An exposed β-strand surface poses a mixed chemical problem: a binder must cover nonpolar side chains while accommodating the charges and backbone groups around them. Here that surface belongs to an RNase H type-1 domain-containing protein, and the binder is a helical minibinder of 81 residues. All structures and binding outcomes come from computed models of the complex, and none is measured.

Target sequence: MTQVYIDAATRQDPLQSACGIIFRHDSDIVEYGEYLGDIDNHHAEWQSLIIALRLSLQNNYTSLLIKTDSKIVADSIHKKFVRKEAYKIYLQEYLALEPQFELVIIDWIPRTENKHADTIARRTLNRYS

Starting binder: NEMYDIFLKLANAKDKIAGVEKLQRELKALRVPKKYEKAKKLMEQALVHAHDEYLKSEDNGNSIVYQFLEKMPATIEKKLQ

In silico complex, binder last:
Amino acid sequence: MTQVYIDAATRQDPLQSACGIIFRHDSDIVEYGEYLGDIDNHHAEWQSLIIALRLSLQNNYTSLLIKTDSKIVADSIHKKFVRKEAYKIYLQEYLALEPQFELVIIDWIPRTENKHADTIARRTLNRYS
Amino acid sequence: NEMYDIFLKLANAKDKIAGVEKLQRELKALRVPKKYEKAKKLMEQALVHAHDEYLKSEDNGNSIVYQFLEKMPATIEKKLQ
Repeated sequence: MTQVYIDAATRQDPLQSACGIIFRHDSDIVEYGEYLGDIDNHHAEWQSLIIALRLSLQNNYTSLLIKTDSKIVADSIHKKFVRKEAYKIYLQEYLALEPQFELVIIDWIPRTENKHADTIARRTLNRYS
Repeated sequence: NEMYDIFLKLANAKDKIAGVEKLQRELKALRVPKKYEKAKKLMEQALVHAHDEYLKSEDNGNSIVYQFLEKMPATIEKKLQ
């Protein structure tokens, strides 16, 4: 089972976001950062999940424990429901990707347990300033 | 099946930490046909993560157990193919 930590970092004026993703698999730790453009934090947290899933498939990681500090993302997946129309595309993408995995578990964690992914997201955002 | 019943026992256990530790021992001792060995390994890993989350809160541990129970039949089917 691969542990995947995801987080997003967003700043204003101008609006900019990036994600940070940490993969823990077979004692290996892999860091990934990606600039996401001029999107808000909620879009960025959803996109961070989708990117992590796609990267996992590329690396043949098919059993995932995904750790997020976004309660909204975690709850939306558990309920299979997103209230705001702007974010429904992300749940649709998740539901299309999830069957390609042997197992995906979403674990909500406190922000204090997600500092490594936060650091990668903030570092990535600062590179594009 | 016997592996599924282990997670059902945990879902019904009153002492979640002691329950996980007991079931980890039962699962380790359980001999399974070769075609189920990968599914057994996945269960062992899920119990480790459930144990870690139960140390934080019962709700966090339960979330992992219930997600695994919901997906277990399909996961076993995929491993057998």

## Variant 1: A46V + E53T

Introduced into the starting binder, A46V + E53T is a predicted improvement and is carried forward. The start cannot be placed reliably on the target. With these helix 3 mutations, V46 rests against target M1 and I105, while T53 grazes target D107. Added nonpolar surface and removal of an acid near D107 could each help, but this variant does not separate them.

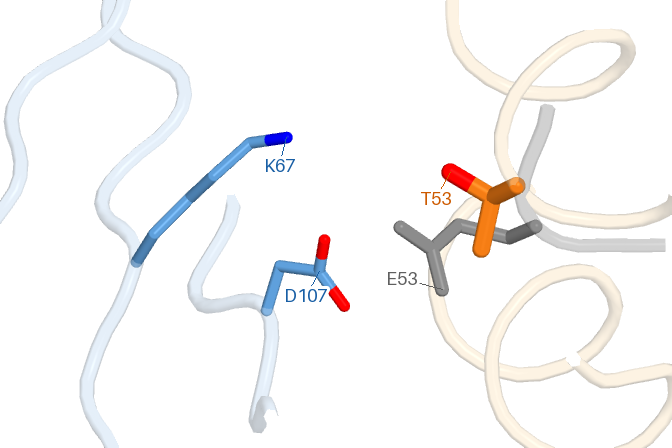
E53T beside target K67 and D107, with the old side chain gray, the new one orange and target residues blue. Each close-up shows one of several predicted models, with close polar atoms joined by dashes; the discussion ignores those that don't recur across predictions.

## Variant 2: H49Y

The model for H49Y indicates essentially unaltered binding, so histidine stays. Binder H49 lies against target Q3 and L65. Tyrosine preserves those contacts and also reaches target M1, without evident benefit.

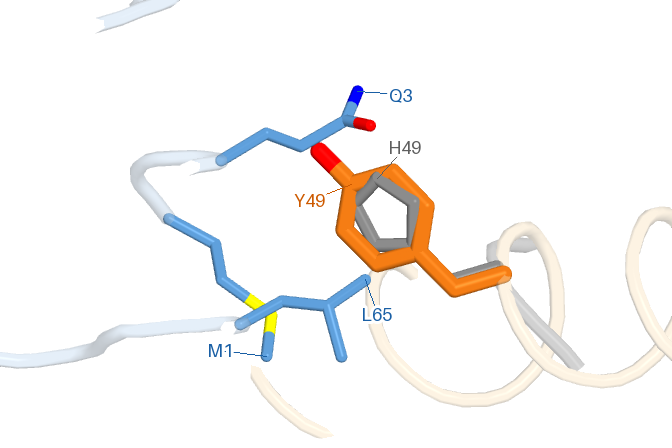
H49Y with target M1, Q3 and L65.

## Variant 3: H49W

Consider H49W, which greatly worsens predicted binding and is dropped. Where histidine met target Q3 and L65, tryptophan leaves the complex without a dependable arrangement. Since tyrosine is tolerated, the position probably has room for a single ring but not for the broader indole.

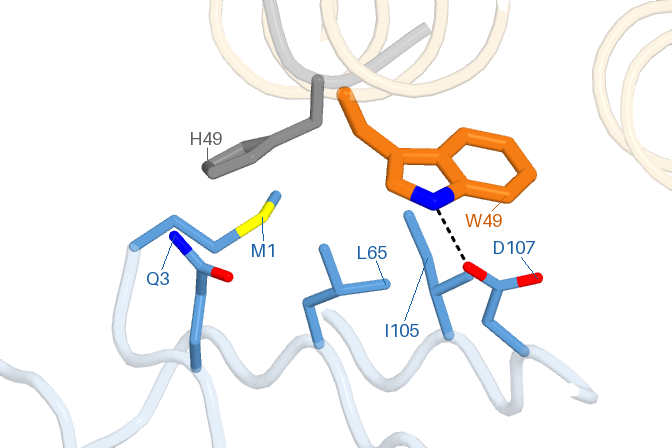
H49W with target M1, Q3, L65, I105 and D107.

## Variant 4: Q45E

If Q45E is applied, binding is expected to stay flat, and Q45 is retained. Either side chain on helix 3 touches target M1 and hydrogen bonds to its backbone, consistent with their similar shapes. Binder Q67 loses its packing against target I106 at no apparent cost.

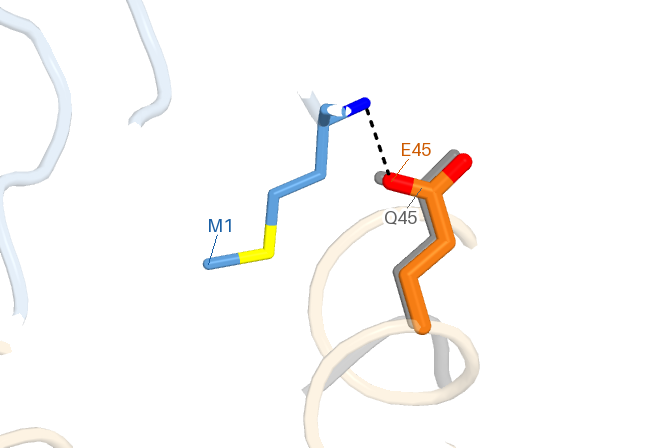
Q45E beside target M1.

## Variant 5: L42K

Set against the best design so far, L42K is predicted to bind far more weakly and is discarded. L42, on helix 3, contacts target L103; with lysine, no reliable binding mode emerges. The likely cause is the cost of placing a charge where leucine met leucine.

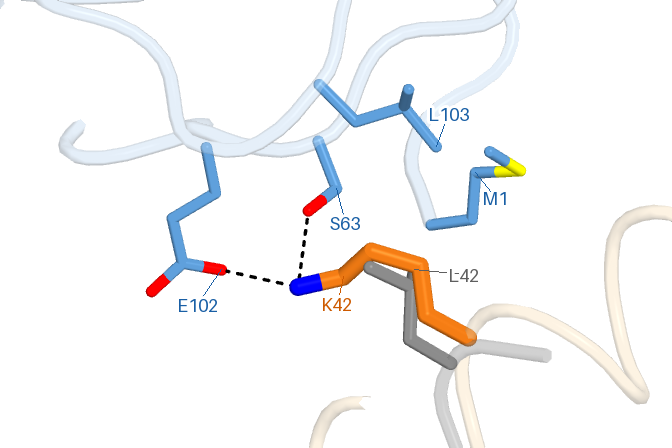
L42K with target M1, S63, E102 and L103.

## Variant 6: F68D + K79E

Versus the best design so far, F68D + K79E is modelled as much the weaker binder and is not kept. On helix 4, F68 covers target L103 and K79 forms a salt bridge with target E102. The variant cannot be positioned with confidence. Aspartate would bring charge to a nonpolar patch and glutamate would face another acid, so either may be responsible.

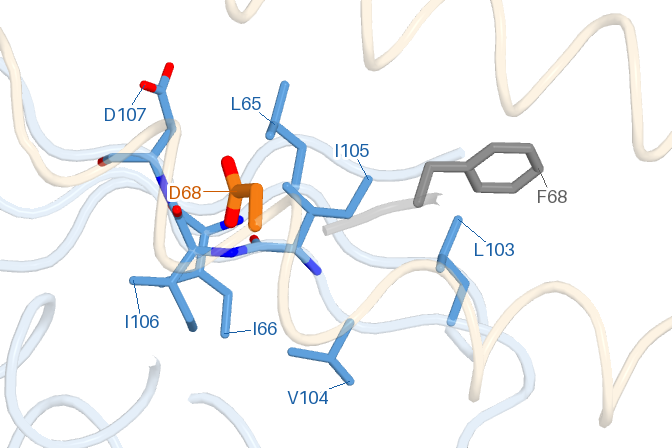
F68D, with the variant laid onto the earlier design's pose, near target L65, I66 and L103 through D107.

## Variant 7: L42M + K78A

In this binder, L42M + K78A is a predicted setback and is set aside. Methionine maintains the contact with target L103. K78, on helix 4, hydrogen bonds to the backbone of target P99 and F101 and leans on E102, whereas alanine makes no lasting contact. Losing those bonds is a plausible explanation, although a cost from methionine cannot be excluded.

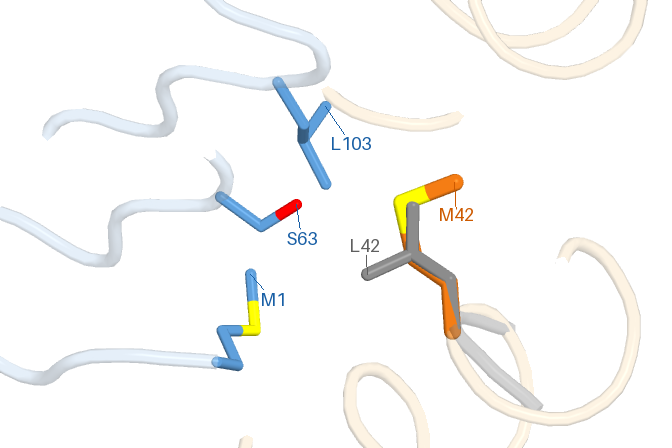
L42M with target M1, S63 and L103.

## Variant 8: Q67Y

The computed result for Q67Y is severely impaired binding, so glutamine remains. From helix 4, Q67 lies across target I105 and I106 and hydrogen bonds to the I106 backbone. Tyrosine yields no trustworthy complex, perhaps because its rigid ring cannot fit where the flexible amide reaches the strand.

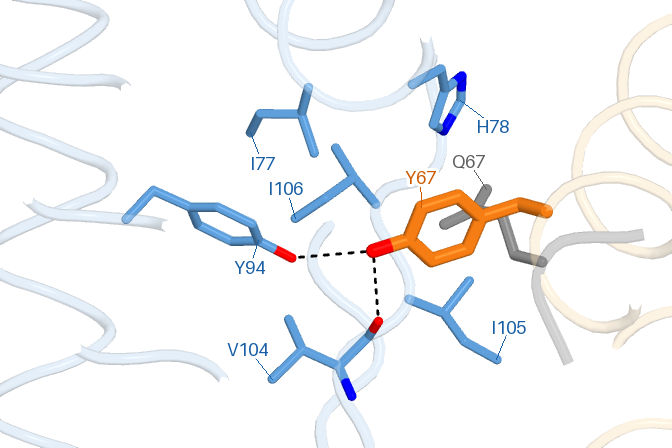
Q67Y with target I77, H78, Y94 and V104 through I106.

## Variant 9: K79L

Consider K79L, which greatly improves predicted binding and joins the best design so far. Leucine stays against target E102 but gives up the lysine's salt bridge. Binder Q67 also loses packing with target I106, and binder E70 its salt bridge to target K80. These contacts do not explain the gain, though leucine might stabilize the end of helix 4.

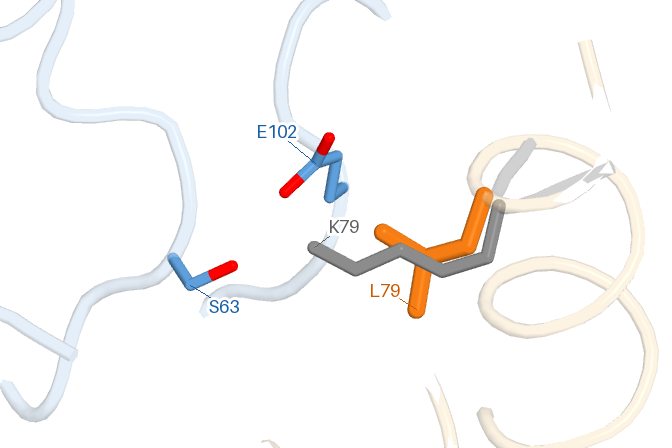
K79L beside target S63 and E102.

## Variant 10: T53E

If T53E restores the starting glutamate, computed binding stays level, and T53 is kept. Threonine only brushes target D107. Glutamate forms a salt bridge with target K67 but sits near the acidic D107 and E113, so attraction and repulsion may cancel. Binder I64 loses contact with D107. This neutral reversal suggests that A46V supplied most of the gain in variant 1.

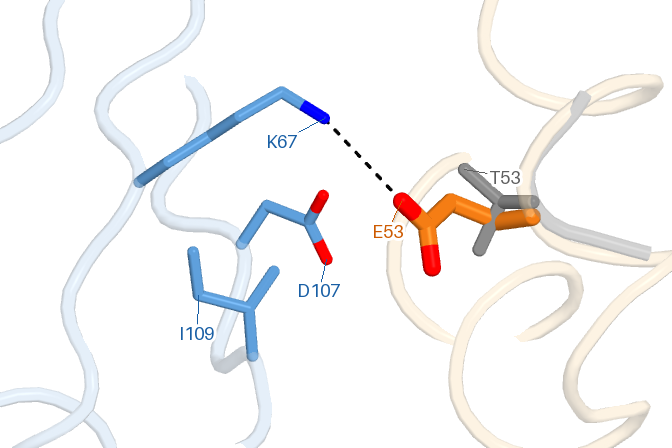
T53E with target K67, D107 and I109.

## Variant 11: N60R

Compared with the best design so far, N60R is predicted to bind more tightly and is adopted. N60, on helix 4, hydrogen bonds to the backbone of target W108. Arginine forms salt bridges with target D107 and E113 and lies along I109. These gains appear to outweigh its proximity to the positive target K67 and the loss of binder I64's contact with D107.

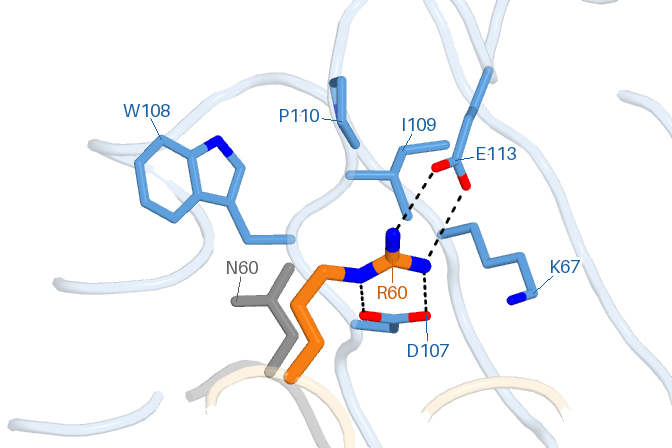
N60R with target K67, D107 through P110, and E113.

## Variant 12: L42K + R60M

Against the best design so far, L42K + R60M is expected to be a far weaker binder and is rejected. K42 still touches target M1 and L103 and adds a hydrogen bond to S63, while M60 gives up the arginine's salt bridges and merely skims target W108. Other helix 3 contacts shift: Q45 loses its hydrogen bond to target M1, V46 trades M1 for I105, and H49 leaves target Q3 and bonds to D107. L42K was already damaging alone, so the share due to R60M is unclear.

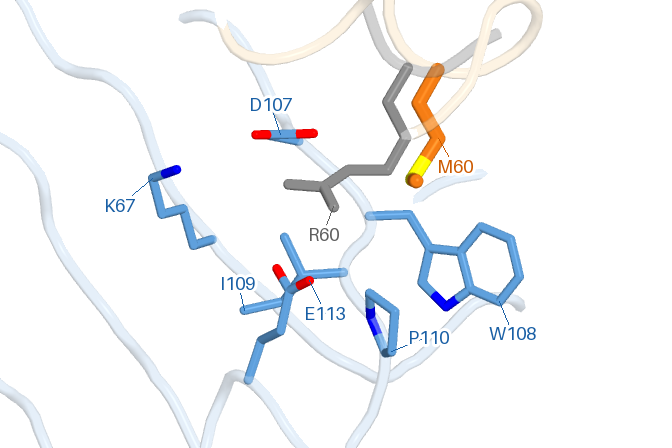
R60M with target K67, D107 through P110, and E113.

## Variant 13: T53E alongside R60

Introduced with R60 in place, T53E is a neutral change for predicted binding and is not retained. In place of threonine's slight contact with target D107, glutamate again pairs with target K67 while lying near that acid. Binder I64 regains D107, but R60 loses its D107 salt bridge and its contact with target I109, and no longer sits near K67. One ion pair seems simply to replace another.

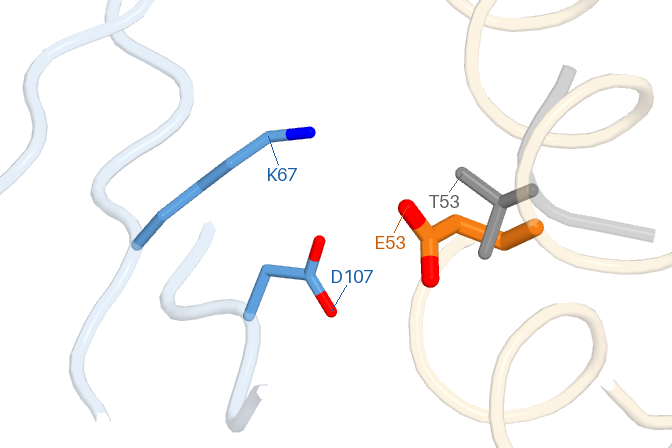
T53E beside target K67 and D107.

## Variant 14: P33S

Modelling P33S gives sharply impaired binding, so proline stays. P33 occupies a binder loop with no persistent target contact, yet the serine variant cannot be placed reliably. Interface contacts offer no explanation; proline may restrain the loop and so help align the helices.

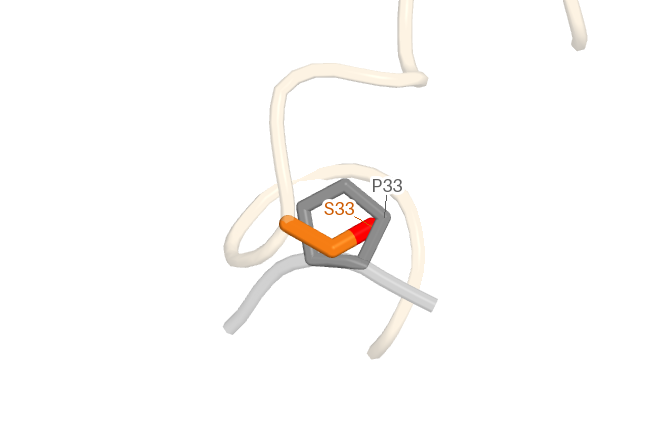
P33S, with no target residue close enough to be drawn.

## Variant 15: T75Y

Consider T75Y, which makes computed binding much worse and is left out. T75, on helix 4, touches target E102 and hydrogen bonds to its backbone. Tyrosine keeps the contact without the bond. Binder L79 also loses E102, although binder K38 gains a salt bridge to it. A short hydroxyl side chain apparently suits this close approach better than a bulky one.

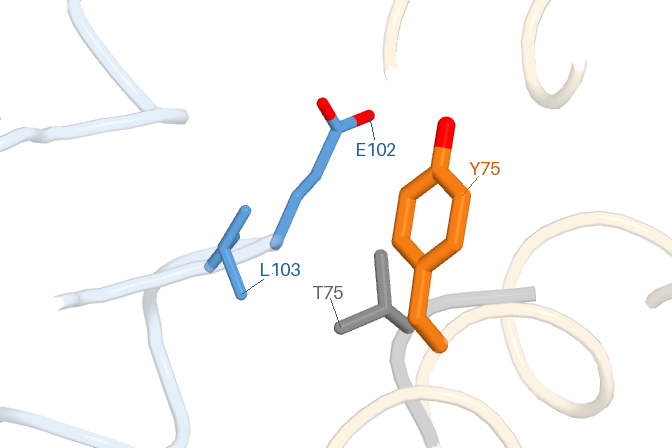
T75Y beside target E102 and L103.

## Variant 16: T75R

If T75R is applied, predicted binding falls steeply, and threonine is again retained. Arginine makes no stable target contact, forfeiting the bond to target E102, and binder K78 loses its hydrogen bond to the target F101 backbone. Both replacements thus point to a need for threonine's small size, its hydrogen bond, or both.

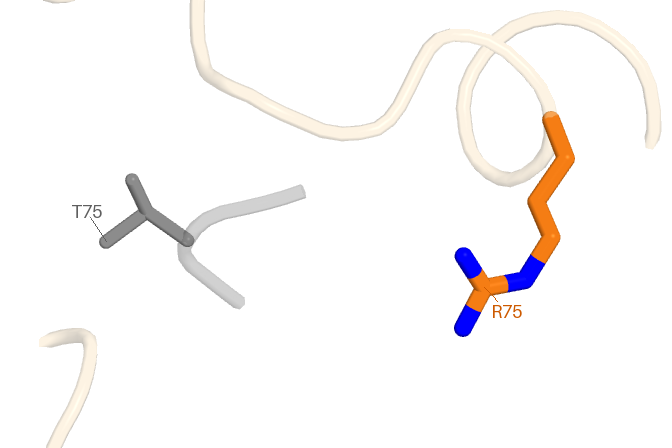
T75R, with the old binder laid onto the new pose and no target residue close enough to be drawn.

## Variant 17: L23A

Relative to the best design so far, L23A binds more tightly in the prediction and is kept. Neither leucine nor alanine at this helix 2 position steadily contacts the target, and binder K71 loses a hydrogen bond to the target V104 backbone. The contacts leave the gain unexplained; altered packing within the binder is one possibility.

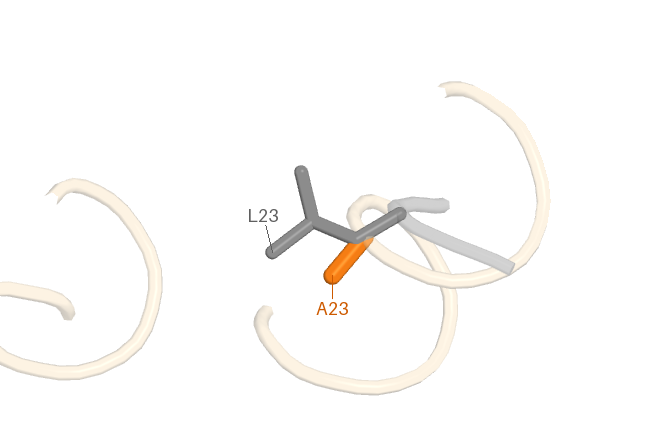
L23A, with no target residue near enough to be shown.

## Final design

The best design overall is variant 17, which carries L23A + A46V + E53T + N60R + K79L. It is predicted to bind far better than the start, with a confidently modelled interface.

Final binder: NEMYDIFLKLANAKDKIAGVEKAQRELKALRVPKKYEKAKKLMEQVLVHAHDTYLKSEDRGNSIVYQFLEKMPATIEKLLQ

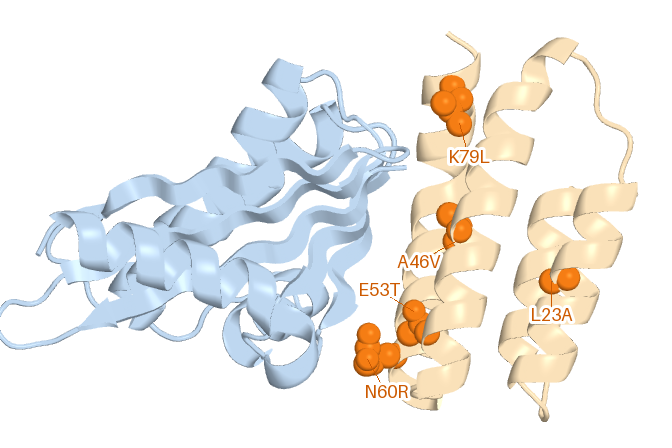
The whole final complex, with the target pale blue, the binder pale orange and side chains that differ from the start as orange spheres.

The predictions favor a nonpolar center on binder helices 3 and 4, where L42, V46, I64 and F68 cover target M1, L65, L103 and I105. Around it, they favor polar side chains that reach the target backbone: glutamine or glutamate at 45 for M1, Q67 for I106, T75 for E102, and probably K78 for P99 and F101. Binder position 49 accepts histidine or tyrosine. Arginine is preferred at 60, facing target D107 and E113, while binder K56 and K71, which were not varied, pair with target E113 and E98. Charge pairing is not always preferred, since leucine outperforms lysine at 79 and glutamate adds nothing at 53.

Away from the interface, the models favor alanine at binder position 23 and proline at 33. They argue against lysine at 42, tryptophan at 49, tyrosine at 67, large residues at 75, and acids introduced together at 68 and 79.